# An antibody Fv against an anti-anti-sigma factor

A phenylalanine on a loop is the landmark of this site on the anti-anti-sigma factor of Novispirillum itersonii. Around it lie an arginine-bearing helix, a loop carrying tyrosine and aspartate, and another helix that opens with two serines and continues into a hydrophobic stretch.

Target sequence: MDYTVTSSGDTRTASLKGRLTFQEQRLFRTLIEDMFSEAAARYVIDLKQVEYIDSSGLGMLLIARKRAQQAKAVIALTNVPANARETFTTARFEDLFEISG

Starting Fv: VH: QVQLQESGPGLVKPSETLSLTCTVSGGSNIFYPISWIRQPPGKGLEWIGYIDALGKAEYNPSLKSRVTISVDTAKNQFSLNLNSVTAADTAVYYCARFDINVDDVKFLFIGMGVWGQGTPVTVSS VL: DIVMTQSPLSLPVTPGEPASMSCRSSQSLLFSDGDSSLDWYLQKPGQSPQLLIYLASNRFSGVSDRFSGSGSGTNFTLKISRVEAEDVGVYYCMQFYGTPFTFGPGTKVDIK

Predicted complex (target, then binder):
């Protein structure tokens, strides 16, 4: 998994590429540390280039949400992969994140 | 409390397909990978593979050409199919669930905290 | 594949006394954050394996504080401070650093 974090205005966006699975949990911690190293009103995780996500990947997104709640900031997901859409609906992720794209 | 139970035939003929089911009860399994593990008589444990509720699987390369693990999320059931079995596939087959701590700022797998009771399978003519 | 070895393969013990066993991996299980991806399981006679220790040193929920794990990288130790009759069984270490996940051959603990 590769990632980039960018800021624009009051929003920080993490753009993920490749896999978000059980094997990537350590890199995801590094991503979270980078993403939340600067304060923002809004945090976005862009999944456009995520090719493969498993249920551990969903758990990692919940960790990001918890960090945003602690920062009293909005958390959003964009470009949710097709292979995760049914599971996101079952888990009620639209109640937990802003979801677009 | 989450429980796992394996089911399937105890006797399979050589060259046929071994088919087992792991049923999860007493909780949601949406975030937890399920592993299949086997133990030949009097021997150690061998990891076969895992699958998650999204249907994403990883397999032991030693078995990859013959094994398929699948999930039916509506029934909370996980299946193991092992093709072209021989006597070497005689074992007790377990399913086990990985646990994760999603409430901690550190994402940690807790290991396989829940195991089924195991189901013995004999491959014999 | 990461090869796991265990020593001793057979460990006769006396109730009330301490016991110790070791596990080695063919390559480092250490992540950059300092955690080692090493579990310990106990399989009592006629039972399924049960998780005792995860990430080398963390006791799983409900596990007696008589059990402790230590080590890092390639060398790991499981200790029982005071052996009880219910501790009889085979102790397996398992790595989950990378697939395929692999178990050691086990240490069989028996009462003398």
């Amino acid at each position: 998994m590769d990632y980039t974090v960018t800021s624009s205005g009051d929003t920080r966006t993490a753009s993920l590429k490749g896999r978000l699975t059980f094997q990537e949990q350590r890199l995801f911690r590094t991503l979270i540390e980078d993403m939340f190293s600067e304060a923002a009103a809004r945090y976005v995780i862009d999944l456009k280039q995520v090719e493969y996500i498993d249920s551990s990947g969903l758990g990692m997104l919940l960790i990001a949400r918890k960090r945003a709640q602690q920062a009293k900031a909005v958390i959003a997901l964009t470009n949710v992969p097709a292979n995760a859409r049914e599971t996101f609906t079952t888990a009620r992720f639209e109640d937990l994140f802003e979801i677009s794209g | 409390q989450v429980q796992l139970q394996e089911s399937g035939p105890g006797l399979v003929k050589p060259s046929e397909t071994l088919s087992l089911t792991c049923t999860v009860s007493g909780g949601s399994n949406i975030f937890y990978p399920i592993s299949w593990i086997r133990q030949p008589p009097g021997k150690g444990l061998e990891w076969i593979g895992y699958i998650d509720a999204l249907g994403k699987a990883e397999y032991n390369p030693s078995l990859k050409s013959r094994v398929t693990i699948s999930v039916d999320t509506a029934k909370n059931q996980f299946s193991l199919n092992l093709n072209s079995v021989t006597a070497a596939d005689t074992a007790v087959y377990y399913c086990a669930r990985f646990d994760i701590n999603v409430d901690d700022v550190k994402f940690l797998f807790i290991g396989m905290g829940v195991w089924g009771q195991g189901t013995p399978v004999t491959v014999s003519s | 594949d990461i090869v796991m070895t265990q020593s001793p393969l057979s460990l006769p013990v006396t109730p009330g006394e301490p016991a110790s066993m070791s596990c080695r991996s063919s390559q480092s299980l250490l992540f950059s954050d300092g955690d080692s991806s090493l579990d310990w399981y106990l399989q009592k006679p006629g039972q399924s394996p049960q998780l005792l220790i995860y990430l080398a040193s963390n006791r799983f929920s409900g596990v007696s504080d008589r059990f402790s794990g230590s080590g890092s990288g390639t060398n790991f130790t499981l200790k029982i401070s005071r052996v009880e009759a219910e501790d009889v069984g085979v102790y397996y270490c398992m790595q989950f650093y990378g697939t395929p996940f692999t178990f050691g051959p086990g240490t069989k603990v028996d009462i003398k």

All structures and outcomes here are computed predictions, and none has been checked by experiment. Numbering runs sequentially along each chain rather than by an antibody scheme. Binder residues are marked VH or VL, and unmarked residues belong to the target.

Round 1. With VH Val105Leu / VL Thr99Leu, predicted affinity increases over the starting design. In CDR-H3, VH Val105 only grazes Ile63, whereas the longer leucine lies against Lys66 and Arg67, whose side chains offer nonpolar stems. In CDR-L3, VL Leu99 reaches Gln23, where threonine had no stable partner. Nearby, the VH Lys106 backbone gains a hydrogen bond to Arg29, while VH Phe107 leaves Gln25 and Gly59. Extra buried surface from either leucine may explain the gain, and both are carried forward in the current lead.

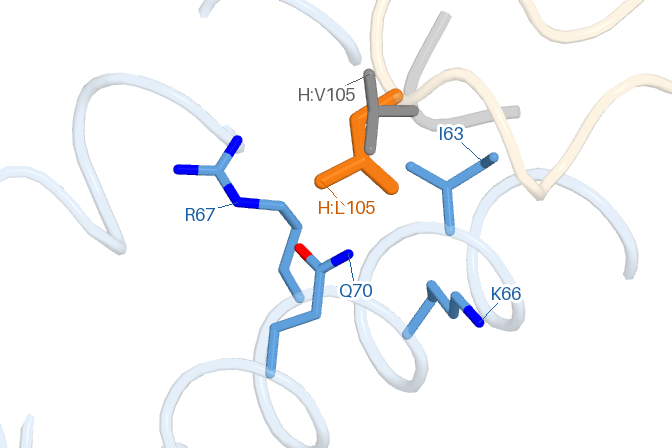
VH Val105Leu near Ile63, Lys66 and Arg67, with the old side chain gray, the new one orange and target residues blue. The close-ups each come from a single predicted structure, whose polar contacts are dashed; the text follows the consensus of the predictions, so the two can differ.

Round 2. VH Ile30Met / VH Asp52Asn is far less likely to bind, by the model. In the current lead, VH Ile30 of CDR-H1 rests on Thr90 and Ala91, and VH Asp52 of CDR-H2 hydrogen bonds to the side chain and backbone of Ser55. Asparagine removes a negative charge close to Asp54, which might seem helpful, but the variant cannot be placed reliably on the target, so its contacts offer no explanation. Both changes are dropped.

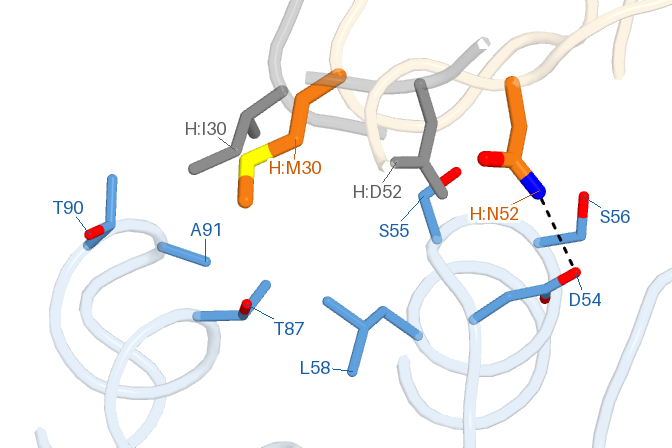
VH Ile30Met / VH Asp52Asn with Asp54, Ser55, Thr90 and Ala91.

Round 3. After VH Leu108Met / VL Phe31Met, the modelled interface deteriorates. VH Leu108 in CDR-H3 sits on Gly59, Met60 and Ile63, while methionine only skims Gln25, Arg29 and Ile63. In CDR-L1, either residue at VL position 31 lies against Arg26. Branched leucine probably fits the hydrophobic helix face better than flexible methionine, though losing the VL ring may also matter. The current lead stands.

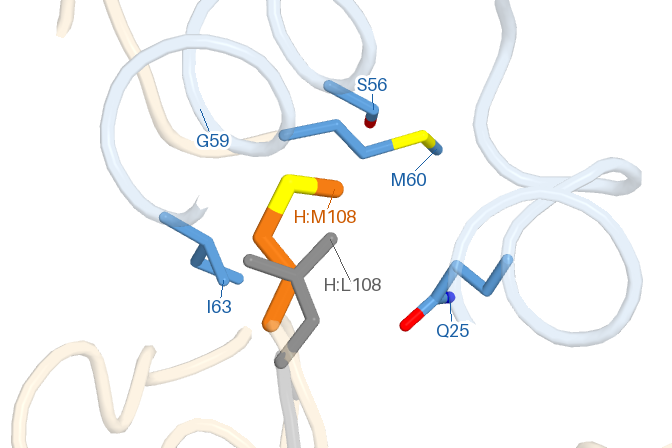
VH Leu108Met beside Gln25, Gly59, Met60 and Ile63.

Round 4. VH Leu105Ile / VH Phe109Leu leaves predicted affinity about the same. VH Ile105 trades packing against Lys66 and Arg67 for light contact with Ile63 and Arg67. VH Leu109 keeps Phe22, the landmark phenylalanine, but gives up Ser56, and the VH Lys106 backbone loses its bond to Arg29. These CDR-H3 positions seem to tolerate a similar hydrophobic residue, but neither change is kept.

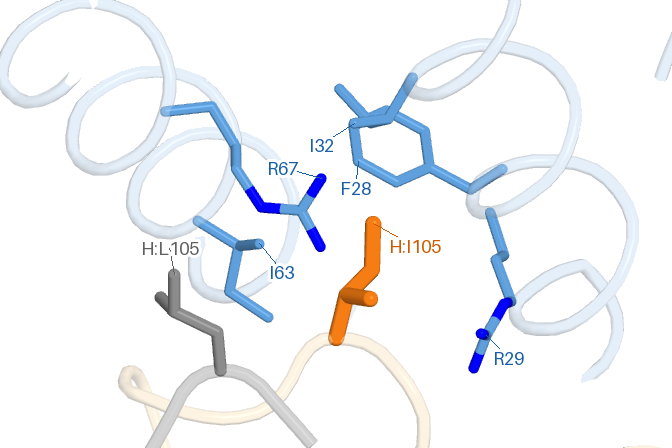
VH Leu105Ile near Arg29, Ile63 and Arg67, with the old binder laid onto the new pose.

Round 5. The modelled interface improves with VH Pro33Leu / VL Tyr97Gln. VH Pro33 in CDR-H1 only brushes Ser55 and Ser56, whereas leucine settles against Phe22. VL Gln97 in CDR-L3 just reaches Arg26, where tyrosine made no lasting contact. VH Phe98 also meets Phe22, VH Glu58 forms a salt bridge with Arg19, and VH Phe31 shifts from Ala91 and Phe93 to Gly59. Fuller burial of the Phe22 ring is a plausible cause, although neither change is tested alone. Both enter the current lead.

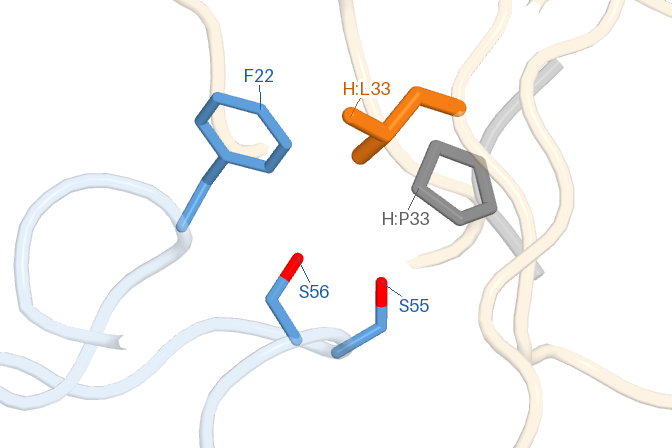
VH Pro33Leu with Phe22, Ser55 and Ser56.

Round 6. For VH Asp52Asn / VL Gln97Asp, predicted affinity decreases. VH Asn52 hydrogen bonds to Asp54 in place of Ser55, and VL Asp97 turns a faint contact with Arg26 into a salt bridge. Both look attractive on charge alone. However, the Ser55 bonds are gone, and VH Lys56 leaves Asp54 and comes near the like-charged Arg19. These costs may outweigh the new pairings, and the variant is set aside.

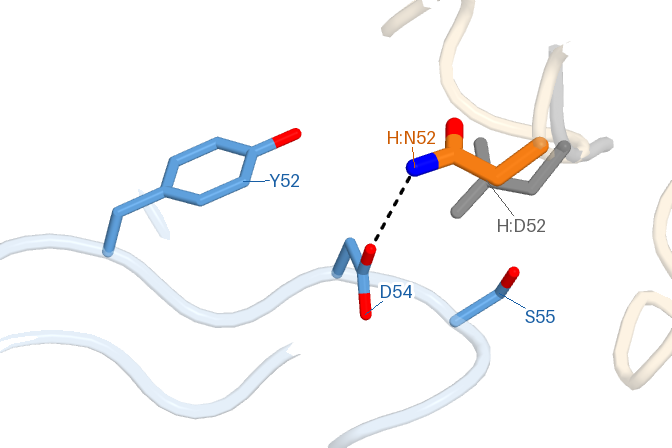
VH Asp52Asn beside the target's Tyr52, Asp54 and Ser55.

Round 7. VH Tyr50Phe / VH Val102Thr makes the design more likely to bind, by the model. VH position 50 in CDR-H2 stays against Phe22 but sheds its hydroxyl. In CDR-H3, VH Val102 touches Gly59 and Leu62, and the similarly shaped threonine keeps only Leu62. A less polar ring may suit the surroundings of Phe22, but the contacts do not clearly account for the gain. Both changes are kept.

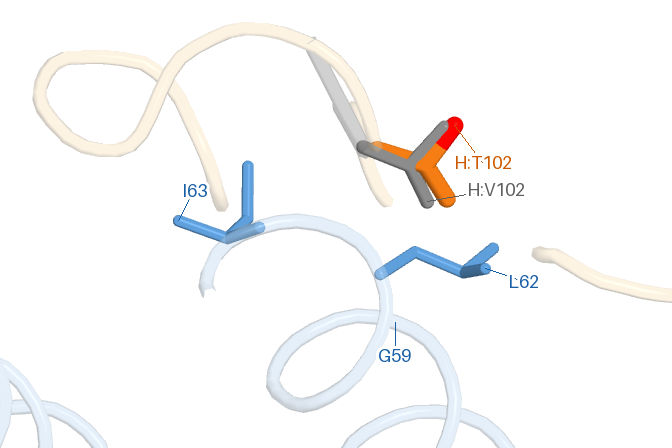
VH Val102Thr near Gly59, Leu62 and Ile63.

Round 8. With VH Asp52Asn / VL Ser32Thr, the modelled interface deteriorates sharply. In the current lead, VH Asp52 holds Ser55 and VL Ser32 in CDR-L1 rests against Arg29. The variant has no dependable placement from which to read new contacts. Suspicion falls on the asparagine, which also appears in rounds 2 and 6, though the threonine is not cleared. Neither is retained.

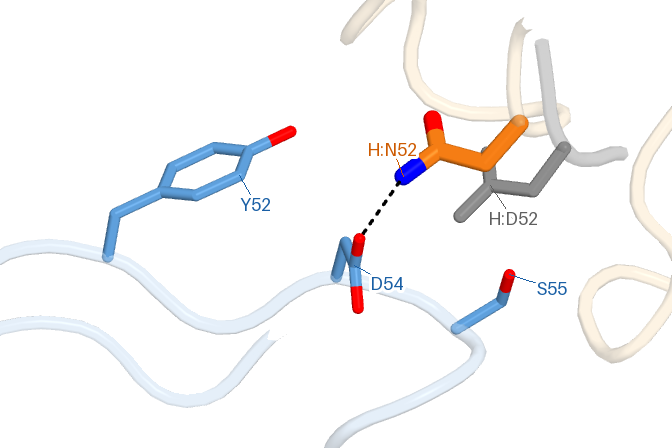
VH Asp52Asn with target residues Tyr52, Asp54 and Ser55.

Round 9. Predicted affinity decreases with VH Leu105Glu / VL Leu30Gln. In the current lead, VH Leu105 now lies against Arg29 and Ile63, with a backbone hydrogen bond to Arg29. Glutamate instead contacts Arg67 and hydrogen bonds to Gln70. VL position 30 in CDR-L1 grazes Arg26 either way. A polar contact farther along the helix seems a poor exchange for covering Ile63, and the current lead is unchanged.

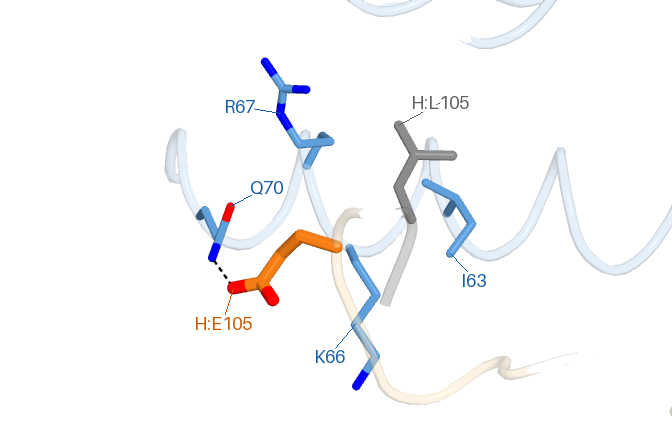
VH Leu105Glu near Ile63, Arg67 and Gln70, with the old binder laid onto the new pose.

Round 10. By the model, VH Ile30Asn / VL Phe96Gly is much less likely to bind. The backbone of VH Ile30 hydrogen bonds to Ser55, while asparagine makes no consistent contact, and neighbouring VH Phe31 loses Gly59. VL Phe96 in CDR-L3 lightly touches Phe22 and Gln25, and glycine retains only the first. Removing a whole ring could also loosen the loops in ways that target contacts would not show. Both changes are discarded.

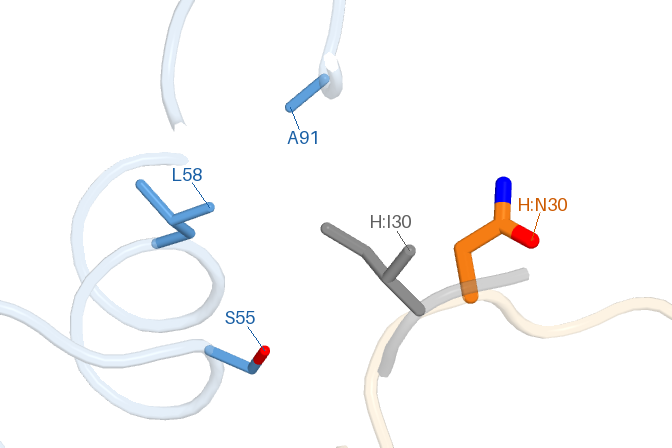
VH Ile30Asn with Ser55, Leu58 and Ala91.

Round 11. VH Asp52Gln / VL Leu30Val brings a large decrease in predicted affinity. Where aspartate bonds to Ser55, the longer glutamine bonds to Asp54, Ser56 and the backbones of both serines. VL Val30 gains a backbone bond to Arg26, which leucine only brushed. Meanwhile, VH Lys56 loses Asp54, VH Ile100 loses Ser56, and VH Leu105 loses its bond to Arg29. The added hydrogen bonds may come at the price of a poorer fit elsewhere. The current lead stays.

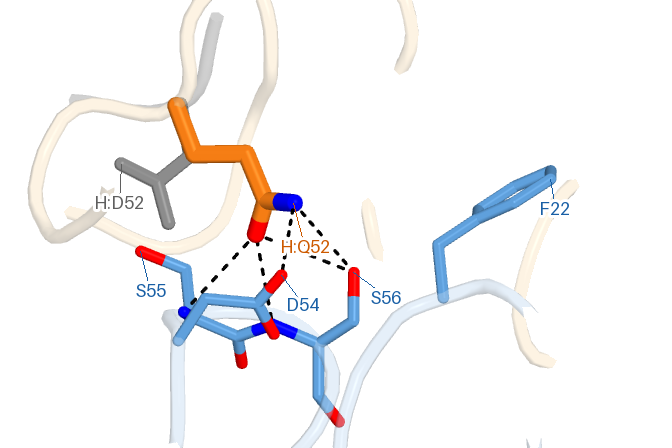
VH Asp52Gln among Phe22, Asp54, Ser55 and Ser56.

Round 12. Under VL Ser32Pro / VL Phe96Ile, the modelled interface deteriorates. VL Ser32 sits against Arg29, whereas proline only skirts Arg26 and Thr30. VL Ile96 keeps the faint contacts of phenylalanine with Phe22 and Gln25. Proline restricts the backbone and may reshape CDR-L1, but its neighbours gain contacts, so the cause is uncertain. Neither change goes forward.

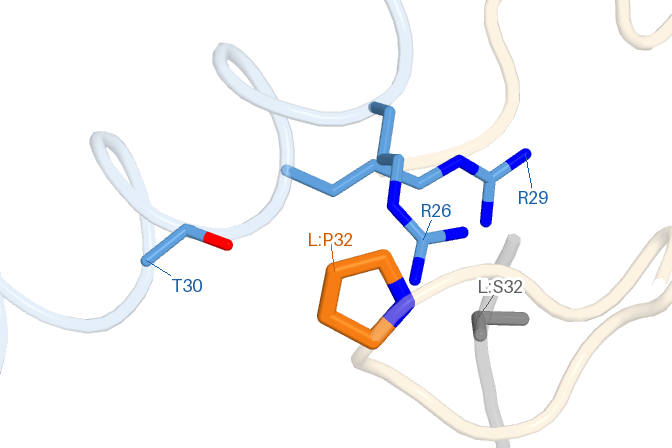
VL Ser32Pro beside Arg26, Arg29 and Thr30.

Round 13. The variant VH Leu33Val / VH Glu58Gln is less likely to bind, by the model. The shorter valine no longer reaches Phe22, and VH Phe98 loses that ring too. Neutral VH Gln58 replaces the Arg19 salt bridge with marginal contact to Arg19 and Gln23. This undoes contacts gained in round 5, which suggests that the ring packing, the charge pair or both matter. The current lead keeps leucine and glutamate.

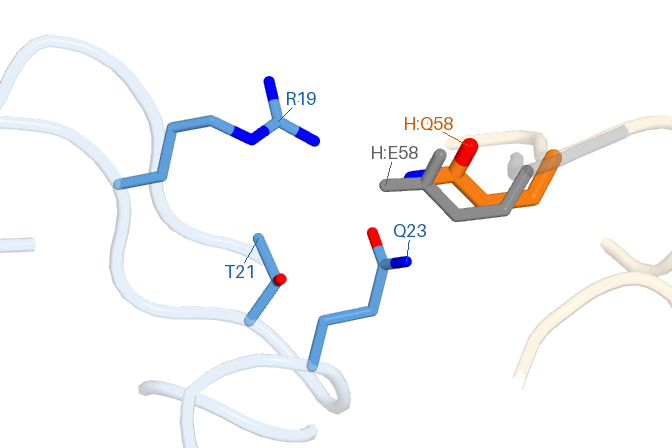
VH Glu58Gln with Arg19, Thr21 and Gln23.

Round 14. Predicted affinity decreases steeply for VH Asp52Leu / VH Leu54Phe. In the current lead, VH Asp52 bonds to Ser55, and VH Leu54 fits against Asp54, Ser55 and Thr87. A leucine side chain cannot make the aspartate's hydrogen bonds, and phenylalanine may crowd the CDR-H2 tip. This remains conjecture, since the model finds no trustworthy arrangement for the complex. The pair is rejected.

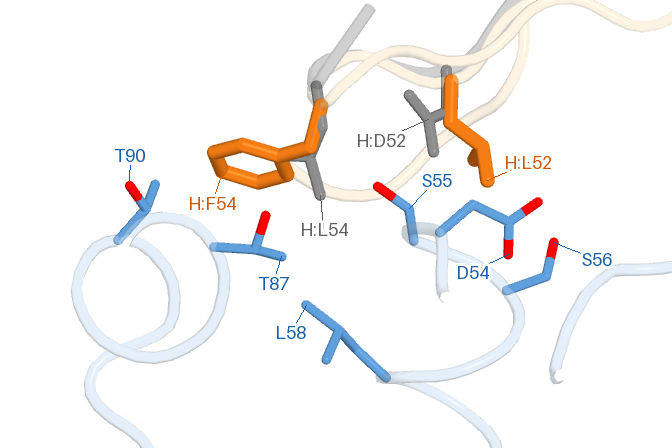
VH Asp52Leu / VH Leu54Phe near Asp54, Ser55 and Thr87, with the variant laid onto the earlier design's pose.

Round 15. With VH Lys106Ile / VL Gln97Tyr, the modelled interface deteriorates. The restored VL Tyr97 lies against Arg26 and hydrogen bonds to it, where glutamine hardly reached. VH position 106 grazes Arg29 before and after, but adjacent VH Leu105 moves to Lys66 and Arg67, losing Ile63 and its bond to Arg29. That shift in CDR-H3 may outweigh the tyrosine's contacts, and the variant is not adopted.

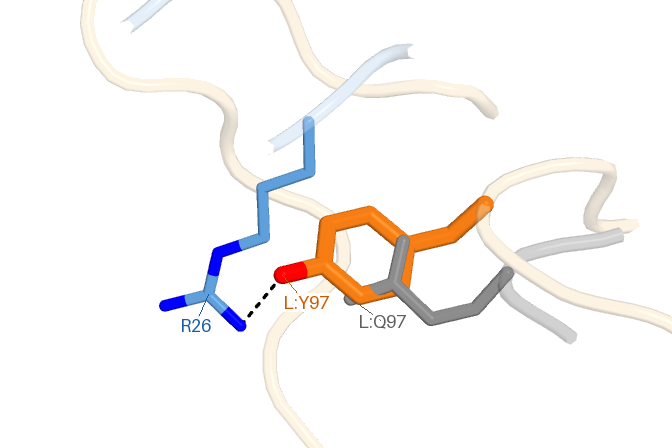
VL Gln97Tyr beside Arg26.

Round 16. For VL Leu30Ile / VL Gln97Tyr, predicted affinity increases. VL Tyr97 again replaces a faint contact with packing and a hydrogen bond at Arg26, while VL Ile30, like leucine, only brushes that residue. Tyrosine offers arginine both a flat surface and a polar partner. The contrast with round 15 suggests that VH Lys106Ile was the liability there, although VL Ile30 may contribute here. Both changes are kept.

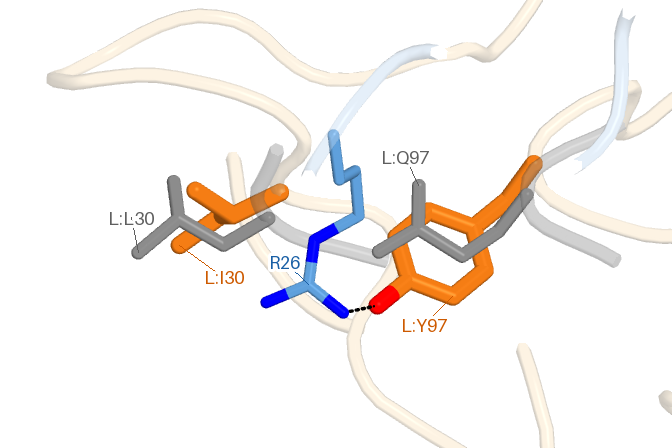
VL Leu30Ile / VL Gln97Tyr around Arg26.

The round 16 design is the best overall and is far more likely to bind than the start, by the model. It carries VH Pro33Leu / Tyr50Phe / Val102Thr / Val105Leu and VL Leu30Ile / Thr99Leu, with VL position 97 back at its original tyrosine.

Final Fv: VH: QVQLQESGPGLVKPSETLSLTCTVSGGSNIFYLISWIRQPPGKGLEWIGFIDALGKAEYNPSLKSRVTISVDTAKNQFSLNLNSVTAADTAVYYCARFDINTDDLKFLFIGMGVWGQGTPVTVSS VL: DIVMTQSPLSLPVTPGEPASMSCRSSQSLIFSDGDSSLDWYLQKPGQSPQLLIYLASNRFSGVSDRFSGSGSGTNFTLKISRVEAEDVGVYYCMQFYGLPFTFGPGTKVDIK

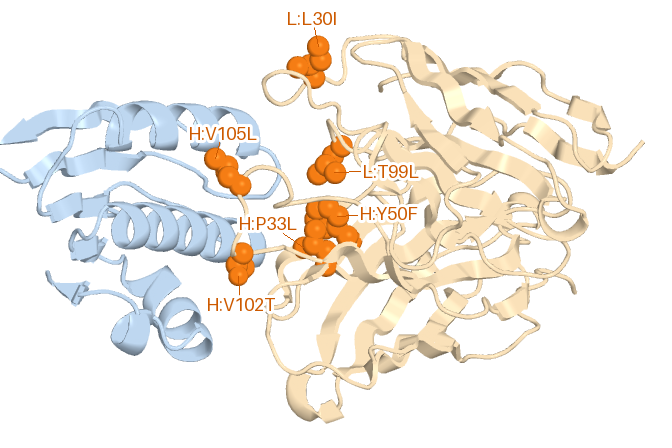
The final complex, with the target pale blue, the binder pale orange and side chains that differ from the start as orange spheres.

For this target, the predictions favor a hydrophobic enclosure around Phe22, formed here by VH Phe50, VH Phe98, VH Phe109, VL Leu99 and VL Phe101. They also favor nonpolar cover for the helix from Leu58 to Ile63, supplied by VH Phe31, VH Leu105 and VH Leu108. The preferred polar contacts are specific: a short aspartate at VH position 52 for Ser55, VH Glu58 for Arg19, and VL Tyr97 for Arg26.

The main thing to avoid is replacing VH Asp52. Despite its closeness to Asp54, every variant lacking it fares worse in the model, though each also carries a second change. With the same caveat, the predictions disfavor shortening VH Leu33, neutralizing VH Glu58, putting glutamate at VH position 105, and introducing proline at VL position 32 or glycine at VL position 96. A new hydrogen bond or salt bridge is not enough to raise predicted affinity when established contacts are lost with it.